# Designing a minibinder for Pedobacter TonB

The target was the protein TonB from Pedobacter.

Target sequence: MKKLMIFGCLTAATLFACTNTDKPKEPVSSDTMTVTEKIPEPITKDTSKVYDFVALDSQPSFPGGTHGFYEYLRTNLKYPPMAIKNNTEGKVYVSFVVETDGSLSDIKIDRKLGAGTDEEAVRVLKKSPKWIPGKYKGEVVRTKFNIPISFTLTDKKA

Starting binder sequence: QNSKDYKKVVKYLRREGKKLKKKPSPKLRRRLKKMVKKYVKKYPDNKEAQLLLYEIFFVYVNQ

Predicted complex (target, then binder):
Amino acid sequence: MKKLMIFGCLTAATLFACTNTDKPKEPVSSDTMTVTEKIPEPITKDTSKVYDFVALDSQPSFPGGTHGFYEYLRTNLKYPPMAIKNNTEGKVYVSFVVETDGSLSDIKIDRKLGAGTDEEAVRVLKKSPKWIPGKYKGEVVRTKFNIPISFTLTDKKA
Amino acid sequence: QNSKDYKKVVKYLRREGKKLKKKPSPKLRRRLKKMVKKYVKKYPDNKEAQLLLYEIFFVYVNQ
């Protein structure tokens, strides 16, 4: 006797799926296919000044601060197989812009470590959640941020 | 003095940063912040100095 009626709730999940999850990709009205559109504005970059993070009163930060950032790295950073094989350890030095919306842009490797670690450092930064942007005189500003990302083999063993 | 011996500056600042991390001191933090800002500007074309000075700020001062 049991809760076979609870499986009826499973049918409700199917009902949720029938809510046009078949990807109603069709834009309905406002089909802006007409060529009358002005130049589409690519969301490329903010032209406002980029501040050096050491010059700010309020530095940009990862959600949860430095501890949150190290937790993100511990969870998401994958030691490249070639780096393991070669016993490659050290730091990848990266820079990027923390935008006013907290997204990261212009990610650059300032010093390589090699063996796939550089690509991995870029990968985890590209997947980063939004940062809390820096402030200068009370205003949220674009900030150049410079950090090391460490690769240490002792962590992979433990 | 505009020394090109950035390695001595980095070594000193890193040592002081470790002291700050071990025992927080608002006075030392302010001094390190000022010194890092100063030397970042003193070595504009020295990429290694820039990287190491920014690291010191992130690891020790930005806490």

All structures and binding outcomes described here are computational predictions, and none comes from an assay.

## The target's 52–59 segment and its neighbors

The first round changed the binder by Q1N and K37R. Relative to the starting design, the pair was predicted to make a better binder. Position 1 had no steady contact in either form. In the binder's second helix, K37 had simply rested on target A55, whereas R37 packed against target V54 and A55 and hydrogen-bonded to the backbone of V54 and L56. Arginine's several hydrogen-bond donors suit exposed backbone carbonyls, which probably explains the gain. This variant became the incumbent, the best design so far.

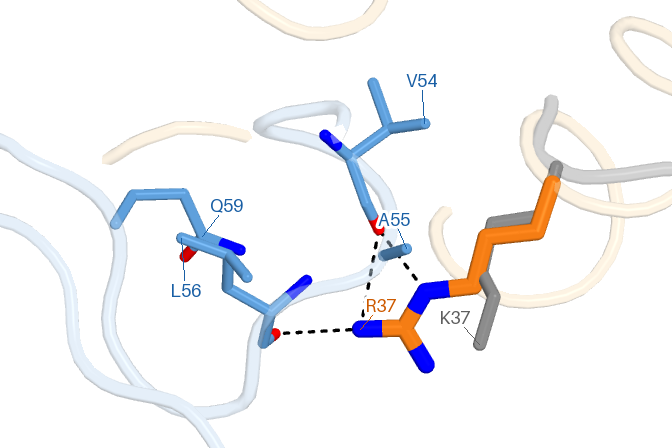
K37R beside target V54, A55 and L56, with the old side chain in gray, the new one in orange and target residues in blue. The close-ups each come from a single predicted structure, whose polar contacts are dashed; some don't hold up in repeat predictions, and the text doesn't count them.

Round 2 tried Y54T and F57N in the binder's third helix, and the predicted effect on binding was unfavorable. T54 kept contact with target F53 and N146 but lost V54 and the hydrogen bond to D52. N57 hydrogen-bonded to target Q59 but also let go of V54. Small polar side chains apparently covered this hydrophobic patch less well than the rings had, and both changes were discarded.

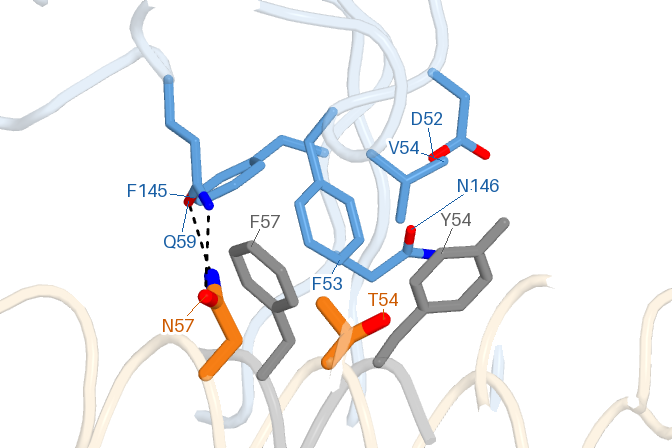
Y54T and F57N near target D52, F53, V54, Q59 and N146.

In round 3, R37H, E48D and Y54W left the binder much weaker in the prediction. H37 touched target V54 without making arginine's backbone hydrogen bonds. D48 preserved the salt bridge to target R111, while W54 exchanged a hydrogen bond to target D52 for one to N146 and lost V54. The missing backbone bonds were a plausible cause, though not an isolated one.

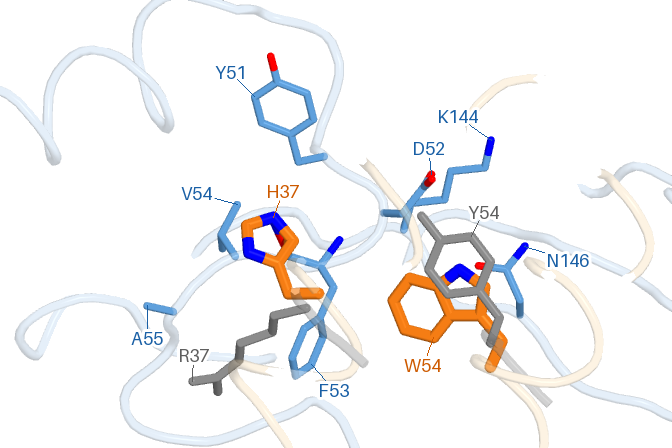
Y54W and R37H among target D52, F53, V54, A55 and N146.

Round 4 introduced R37Y, Y54F and F57W, which were predicted to make a far poorer binder than the incumbent. The pose shifted. Y37 hydrogen-bonded to target Q59 instead of the backbone, and F54, lacking a hydroxyl, lost target D52. Both F54 and W57 traded target V54 for F145, and binder L51 came away from target R111. Fresh packing by binder V40 and K41 apparently did not compensate.

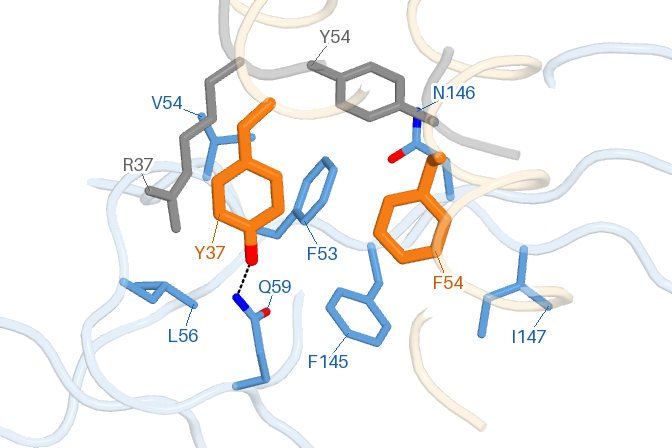
Y54F and R37Y near target F53, V54, Q59, F145 and N146.

## The target's strands and the adjoining surface

Round 5 combined L51I, E55Q and F58Y, with a strongly unfavorable predicted effect. No reliable pose emerged, so only the old contacts offered clues. Binder L51 had packed on target Y93 and R111, E55 had formed a salt bridge with target K91, and F58 had lain against target F69, F145, I147 and P148. Altering shape, charge and polarity at all three sites may have disturbed too much of the third helix's binding face.

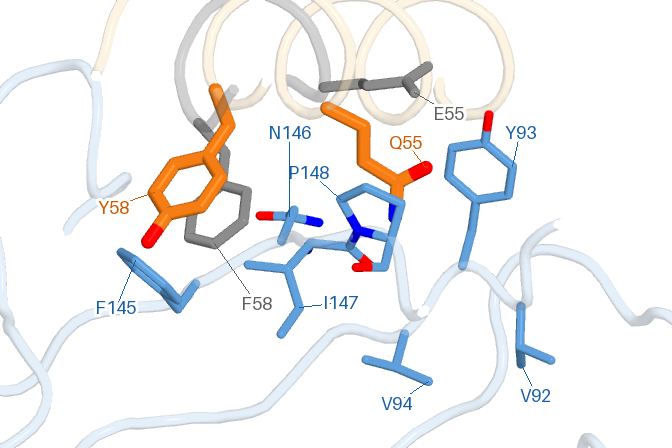
F58Y and E55Q laid onto the earlier design's pose, near target Y93, F145, I147 and P148.

K33Y and F57H, in round 6, left a much weaker binder as modelled. Binder K33 had only grazed target Q59, whereas Y33 hydrogen-bonded to it and to the backbone of target F53 and L56. However, the pose moved: H57 and binder Y54 both lost target V54, and R37 lost target A55 and its bond to L56. The new hydrogen bonds seem to have come at the expense of established contacts.

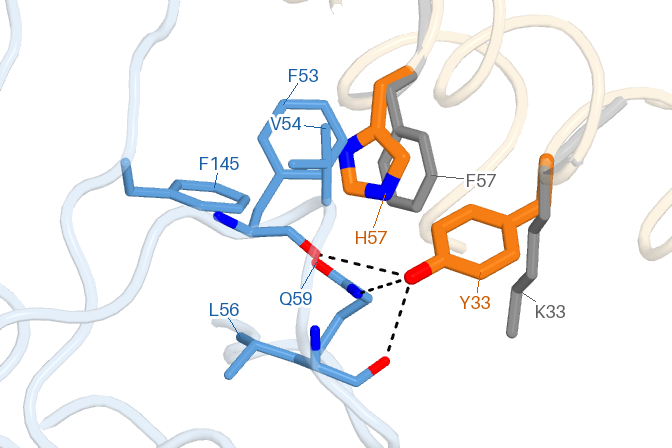
F57H and K33Y near target F53, V54, L56 and Q59, with the old binder laid onto the new pose.

Round 7 brought R37V, L51W and F58Y, predicted to give a far poorer binder than the incumbent. V37 could not supply side-chain hydrogen bonds and touched only target V54. The bulkier W51 added contact with target D110, but binder E48 lost its salt bridge to R111. Y58 reached target T66 and Y70 while losing P148. The larger rings gained neighbors, but the lost polar interactions may have mattered more.

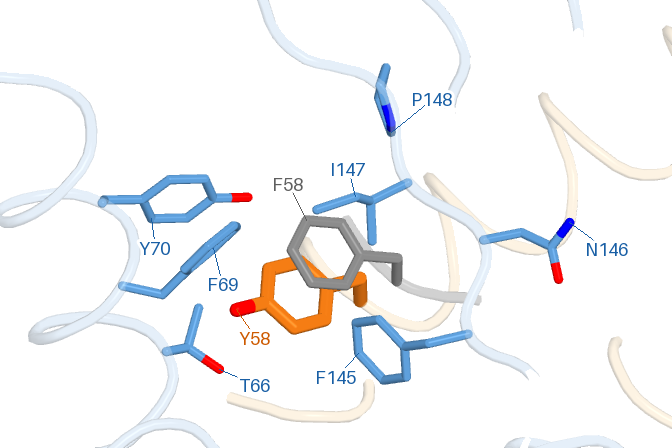
F58Y among target T66, F69, Y70, F145, I147 and P148.

In round 8, the computed effect of V36A, E55D and Q63E on binding was strongly unfavorable. A36 lost a faint contact with target V54, and E63 brushed target T66 just as glutamine had. D55 retained the salt bridge to target K91, the hydrogen bond to Y93 and the packing on Y93 and P148. These small differences did not explain so large a decline.

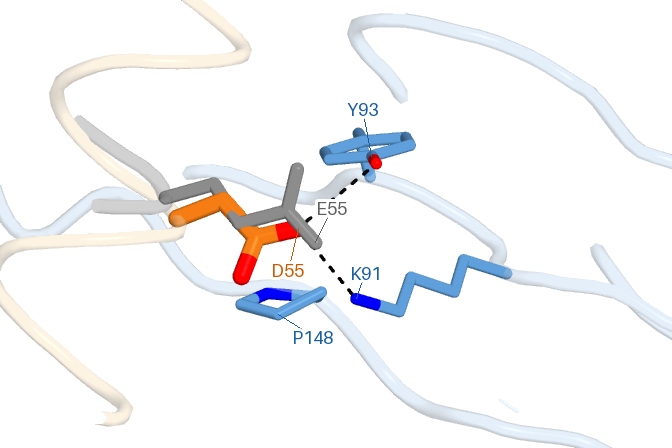
E55D beside target K91, Y93 and P148.

Round 9 tried E55D again, now with F57M and N62L, and left the binder stronger in the prediction. D55 once more kept glutamate's contacts. M57 packed on target F53 and V54 but gave up Q59. Near the binder's C terminus, N62 had touched only target Q59; L62 added F53 and F145, along with a backbone hydrogen bond to T66. Leucine's fit against two aromatic rings, perhaps eased by the flexible methionine nearby, was a likely source of the gain. All three changes entered the incumbent. Aspartate at 55 was thus tolerated, although its own contribution remained unknown.

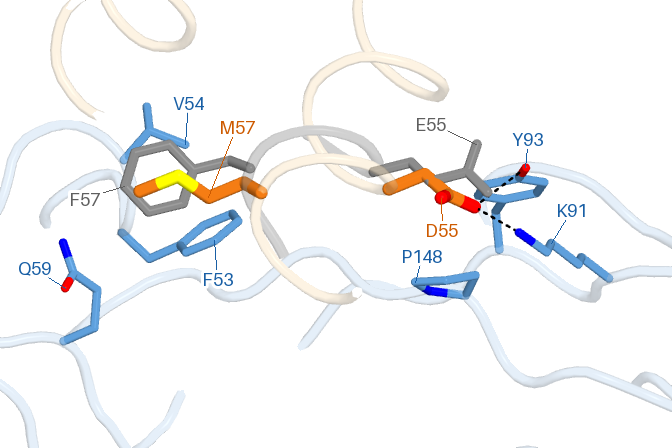
E55D and F57M with target F53, V54, Q59, K91, Y93 and P148.

## The interface rim and the contacts around R111

Round 10 made L28K, V36I and K41Y in the binder's second helix. Relative to the incumbent, they were predicted to improve binding. Position 28 stayed clear of the target, and I36, like valine, only skimmed target V54. K41 had made no steady contact, but Y41 packed on target V54 and hydrogen-bonded to D52, a plausible benefit of combining a ring with a hydroxyl. Binder Y54 lost its own bond to D52, L62 lost its bond to target T66, and D55 gained packing on target K91. The three changes were carried forward.

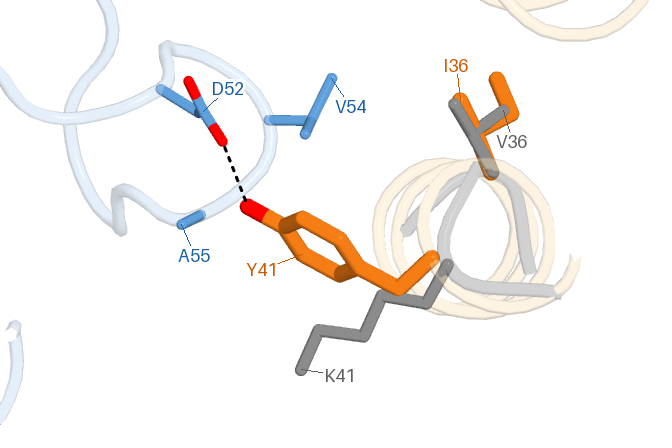
K41Y and V36I beside target D52, V54 and A55.

Round 11 tested E48M, L51V and M57K, whose predicted effect was strongly unfavorable. The complex could not be modelled with confidence. Methionine could not replace binder E48's salt bridge to target R111, valine offered less reach toward target Y93 and R111, and lysine brought a charge to a position that had faced target F53 and V54. Any of these could have contributed.

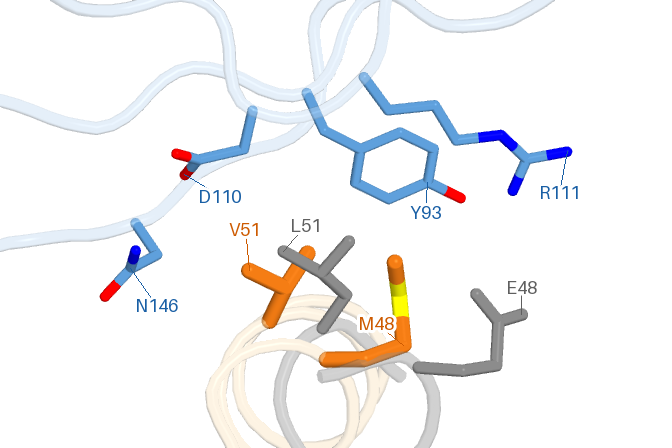
L51V and E48M near target Y93, D110 and R111.

In round 12, I36V, Y41E and V59L left the binder much weaker by prediction. V36 had no steady contact, and L59 still grazed target Y70 and K91 but no longer P148. E41 lost both the packing on target V54 and the hydrogen bond to D52. A carboxylate is a poor partner for aspartate, so the result was consistent with a useful role for binder Y41.

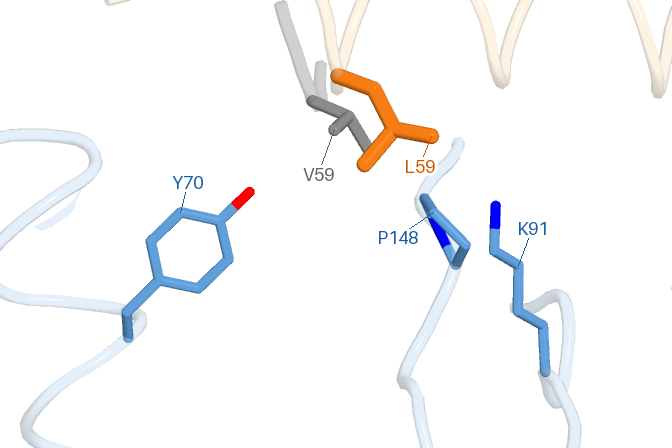
V59L near target Y70, K91 and P148.

Round 13 paired E48D with V59L, and the model made this a poorer binder than the incumbent. The shorter D48 still formed a salt bridge with target R111, while L59 lost valine's light contacts with target Y70, K91 and P148. Less favorable bridge geometry or the loss of that marginal packing might have been responsible, but the contacts did not settle the matter.

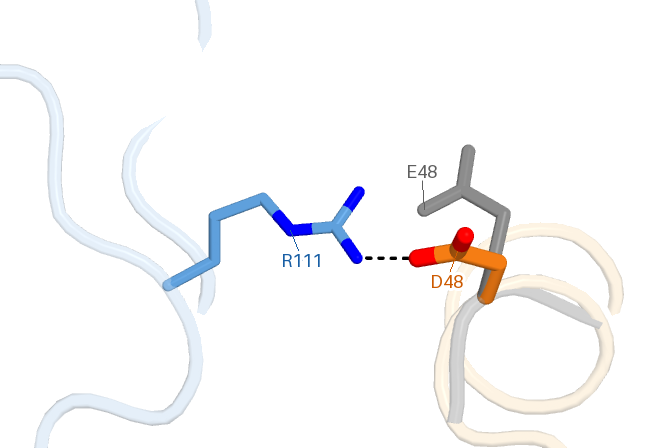
E48D beside target R111, with the old binder laid onto the new pose.

## The surface around F53 and F145

The changes in round 14 were R37K, L52A and L62M, and their modelled effect was unfavorable. K37 again touched only target A55, without backbone hydrogen bonds. A52 lost a slight contact with target Y93. M62 preserved leucine's packing and made a backbone hydrogen bond to target T66, while binder Q63 lost its own bond to that residue. The return to lysine was the likeliest liability, in agreement with round 1.

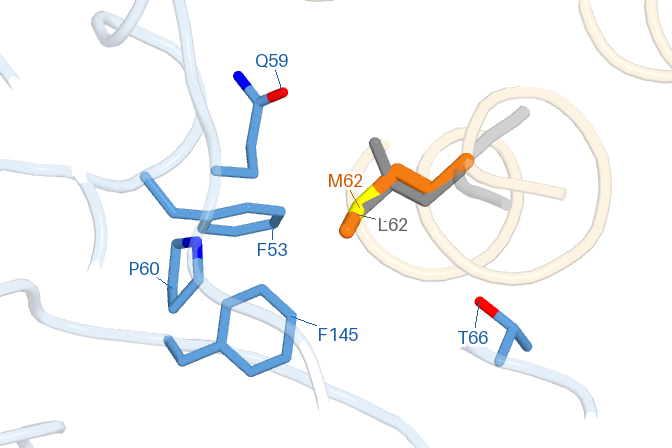
L62M among target F53, Q59, T66 and F145.

Round 15 introduced K22R and M57F, leaving a binder predicted to be weaker. Position 22 made no steady target contact, which pointed to position 57. F57 regained target Q59, but binder L62 lost target F53, and the backbone bond to target T66 passed from Q63 to L62. The rigid ring may have competed with leucine for space that methionine could share.

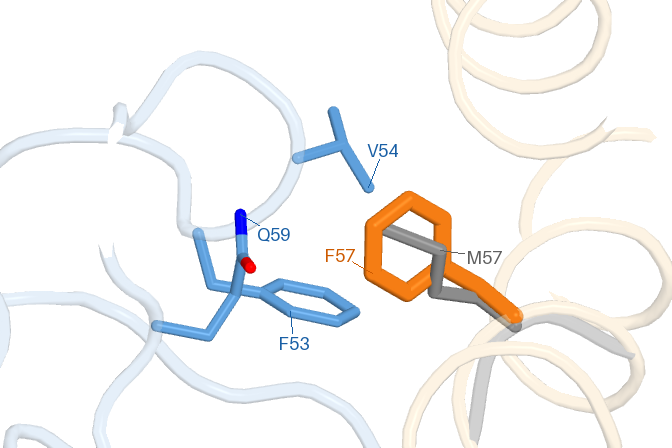
M57F against target F53, V54 and Q59.

K33R and M57Q, in round 16, were predicted to make a far poorer binder than the incumbent. Binder K33 had by then acquired a hydrogen bond to target Q59, whereas R33 merely brushed target D57 and Q59. Q57 lost target V54, and binder L62 again lost F53. Glutamine resembles methionine in size, so its polar amide was a plausible mismatch for this patch.

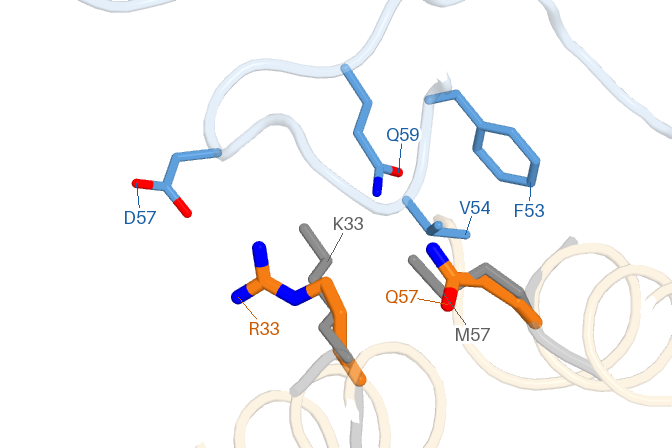
M57Q and K33R near target F53, V54, D57 and Q59.

Round 17 tried K47V and L62Q, with a strongly unfavorable predicted effect. V47 lost only a marginal contact with target D110. Q62 hydrogen-bonded to the backbone of target P60 but gave up the packing on F53, Q59 and F145, and binder D55 lost its packing on target K91. A hydrogen bond was apparently a poor substitute for covering the two rings.

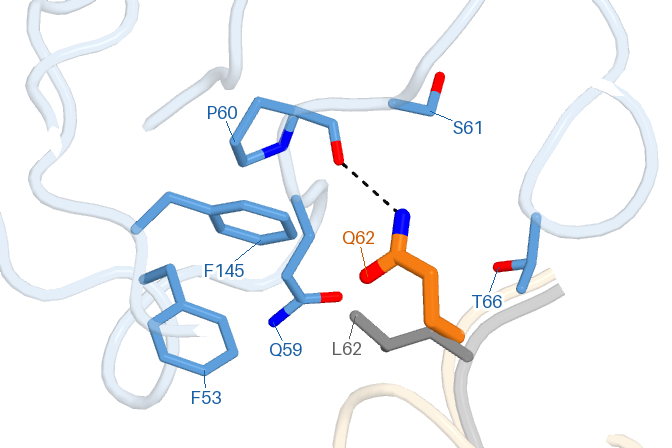
L62Q near target F53, Q59, P60 and F145.

In round 18, K47R and F58V left the binder weaker in the calculation. R47 gained a salt bridge with target D110. V58 kept target I147 and P148 and picked up F53, but lost T66, F69, Y70 and F145; binder Q63 also lost its backbone bond to T66. The smaller side chain probably left a gap that the new charge pair could not offset.

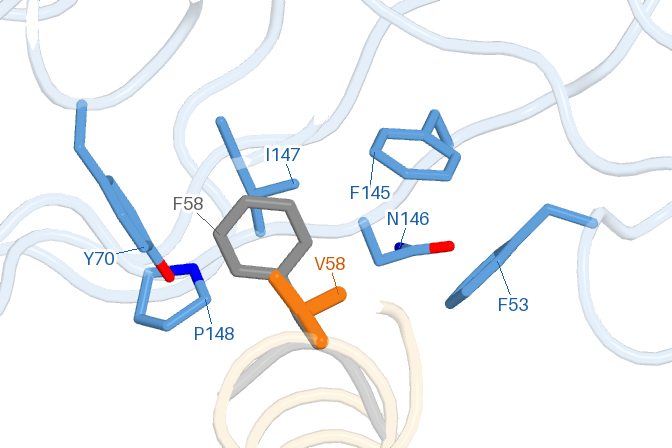
F58V near target F53, Y70, F145, I147 and P148, with the old binder laid onto the new pose.

Round 19 combined K33F, D55A and F58R, predicted to give a far poorer binder than the incumbent. No dependable pose was found. Phenylalanine could not make binder K33's hydrogen bond to target Q59, alanine removed the carboxylate that engaged target K91 and Y93, and arginine put a charge at a largely hydrophobic site. Their separate costs could not be distinguished.

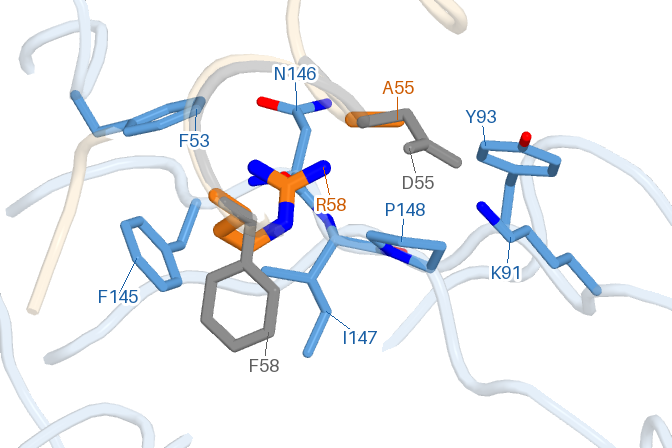
F58R and D55A laid onto the earlier design's pose, near target K91, Y93, F145, I147 and P148.

## What the target wants from a binder

The best design was the incumbent established in round 10, carrying Q1N, L28K, V36I, K37R, K41Y, E55D, F57M and N62L. It was predicted to bind far better than the starting design, with a confidently modelled interface.

Final binder sequence: NNSKDYKKVVKYLRREGKKLKKKPSPKKRRRLKKMIRKYVYKYPDNKEAQLLLYDIMFVYVLQ

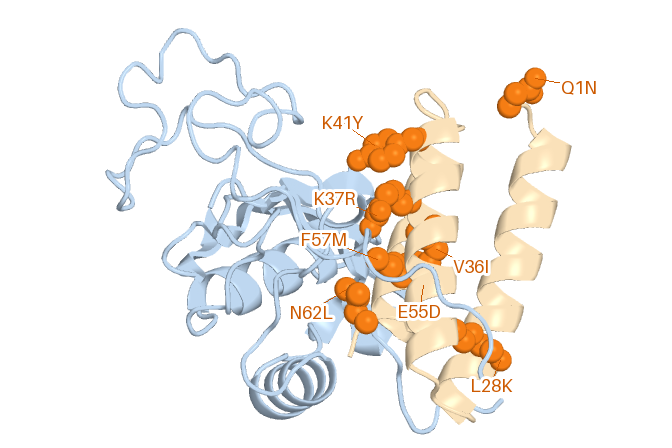
The final complex, with the target in pale blue, the binder in pale orange and side chains that differ from the start as orange spheres.

Because changes always came in groups, preferences at single positions remain inferences. The predictions favored a hydrophobic center on the binder: phenylalanine at 58 against target F69, Y70, F145, I147 and P148, flexible methionine at 57 on target F53 and V54, and leucine at 62 against target F53 and F145. Binder L51 and Y54 extended this packing toward target Y93 and N146, respectively.

Around that center, the predictions favored specific polar partners. These were arginine at binder 37 for the backbone of target V54 and L56, tyrosine at 41 for target D52, lysine at 33 for target Q59, glutamate at 48 for target R111, and an acidic side chain at 55 for target K91 and Y93.

They argued against polar or charged side chains at binder 57, 58 and 62, shrinking F58, replacing R37, and removing the charges at 48 and 55. Extra hydrogen bonds or salt bridges did not rescue predicted binding in variants that had surrendered established packing.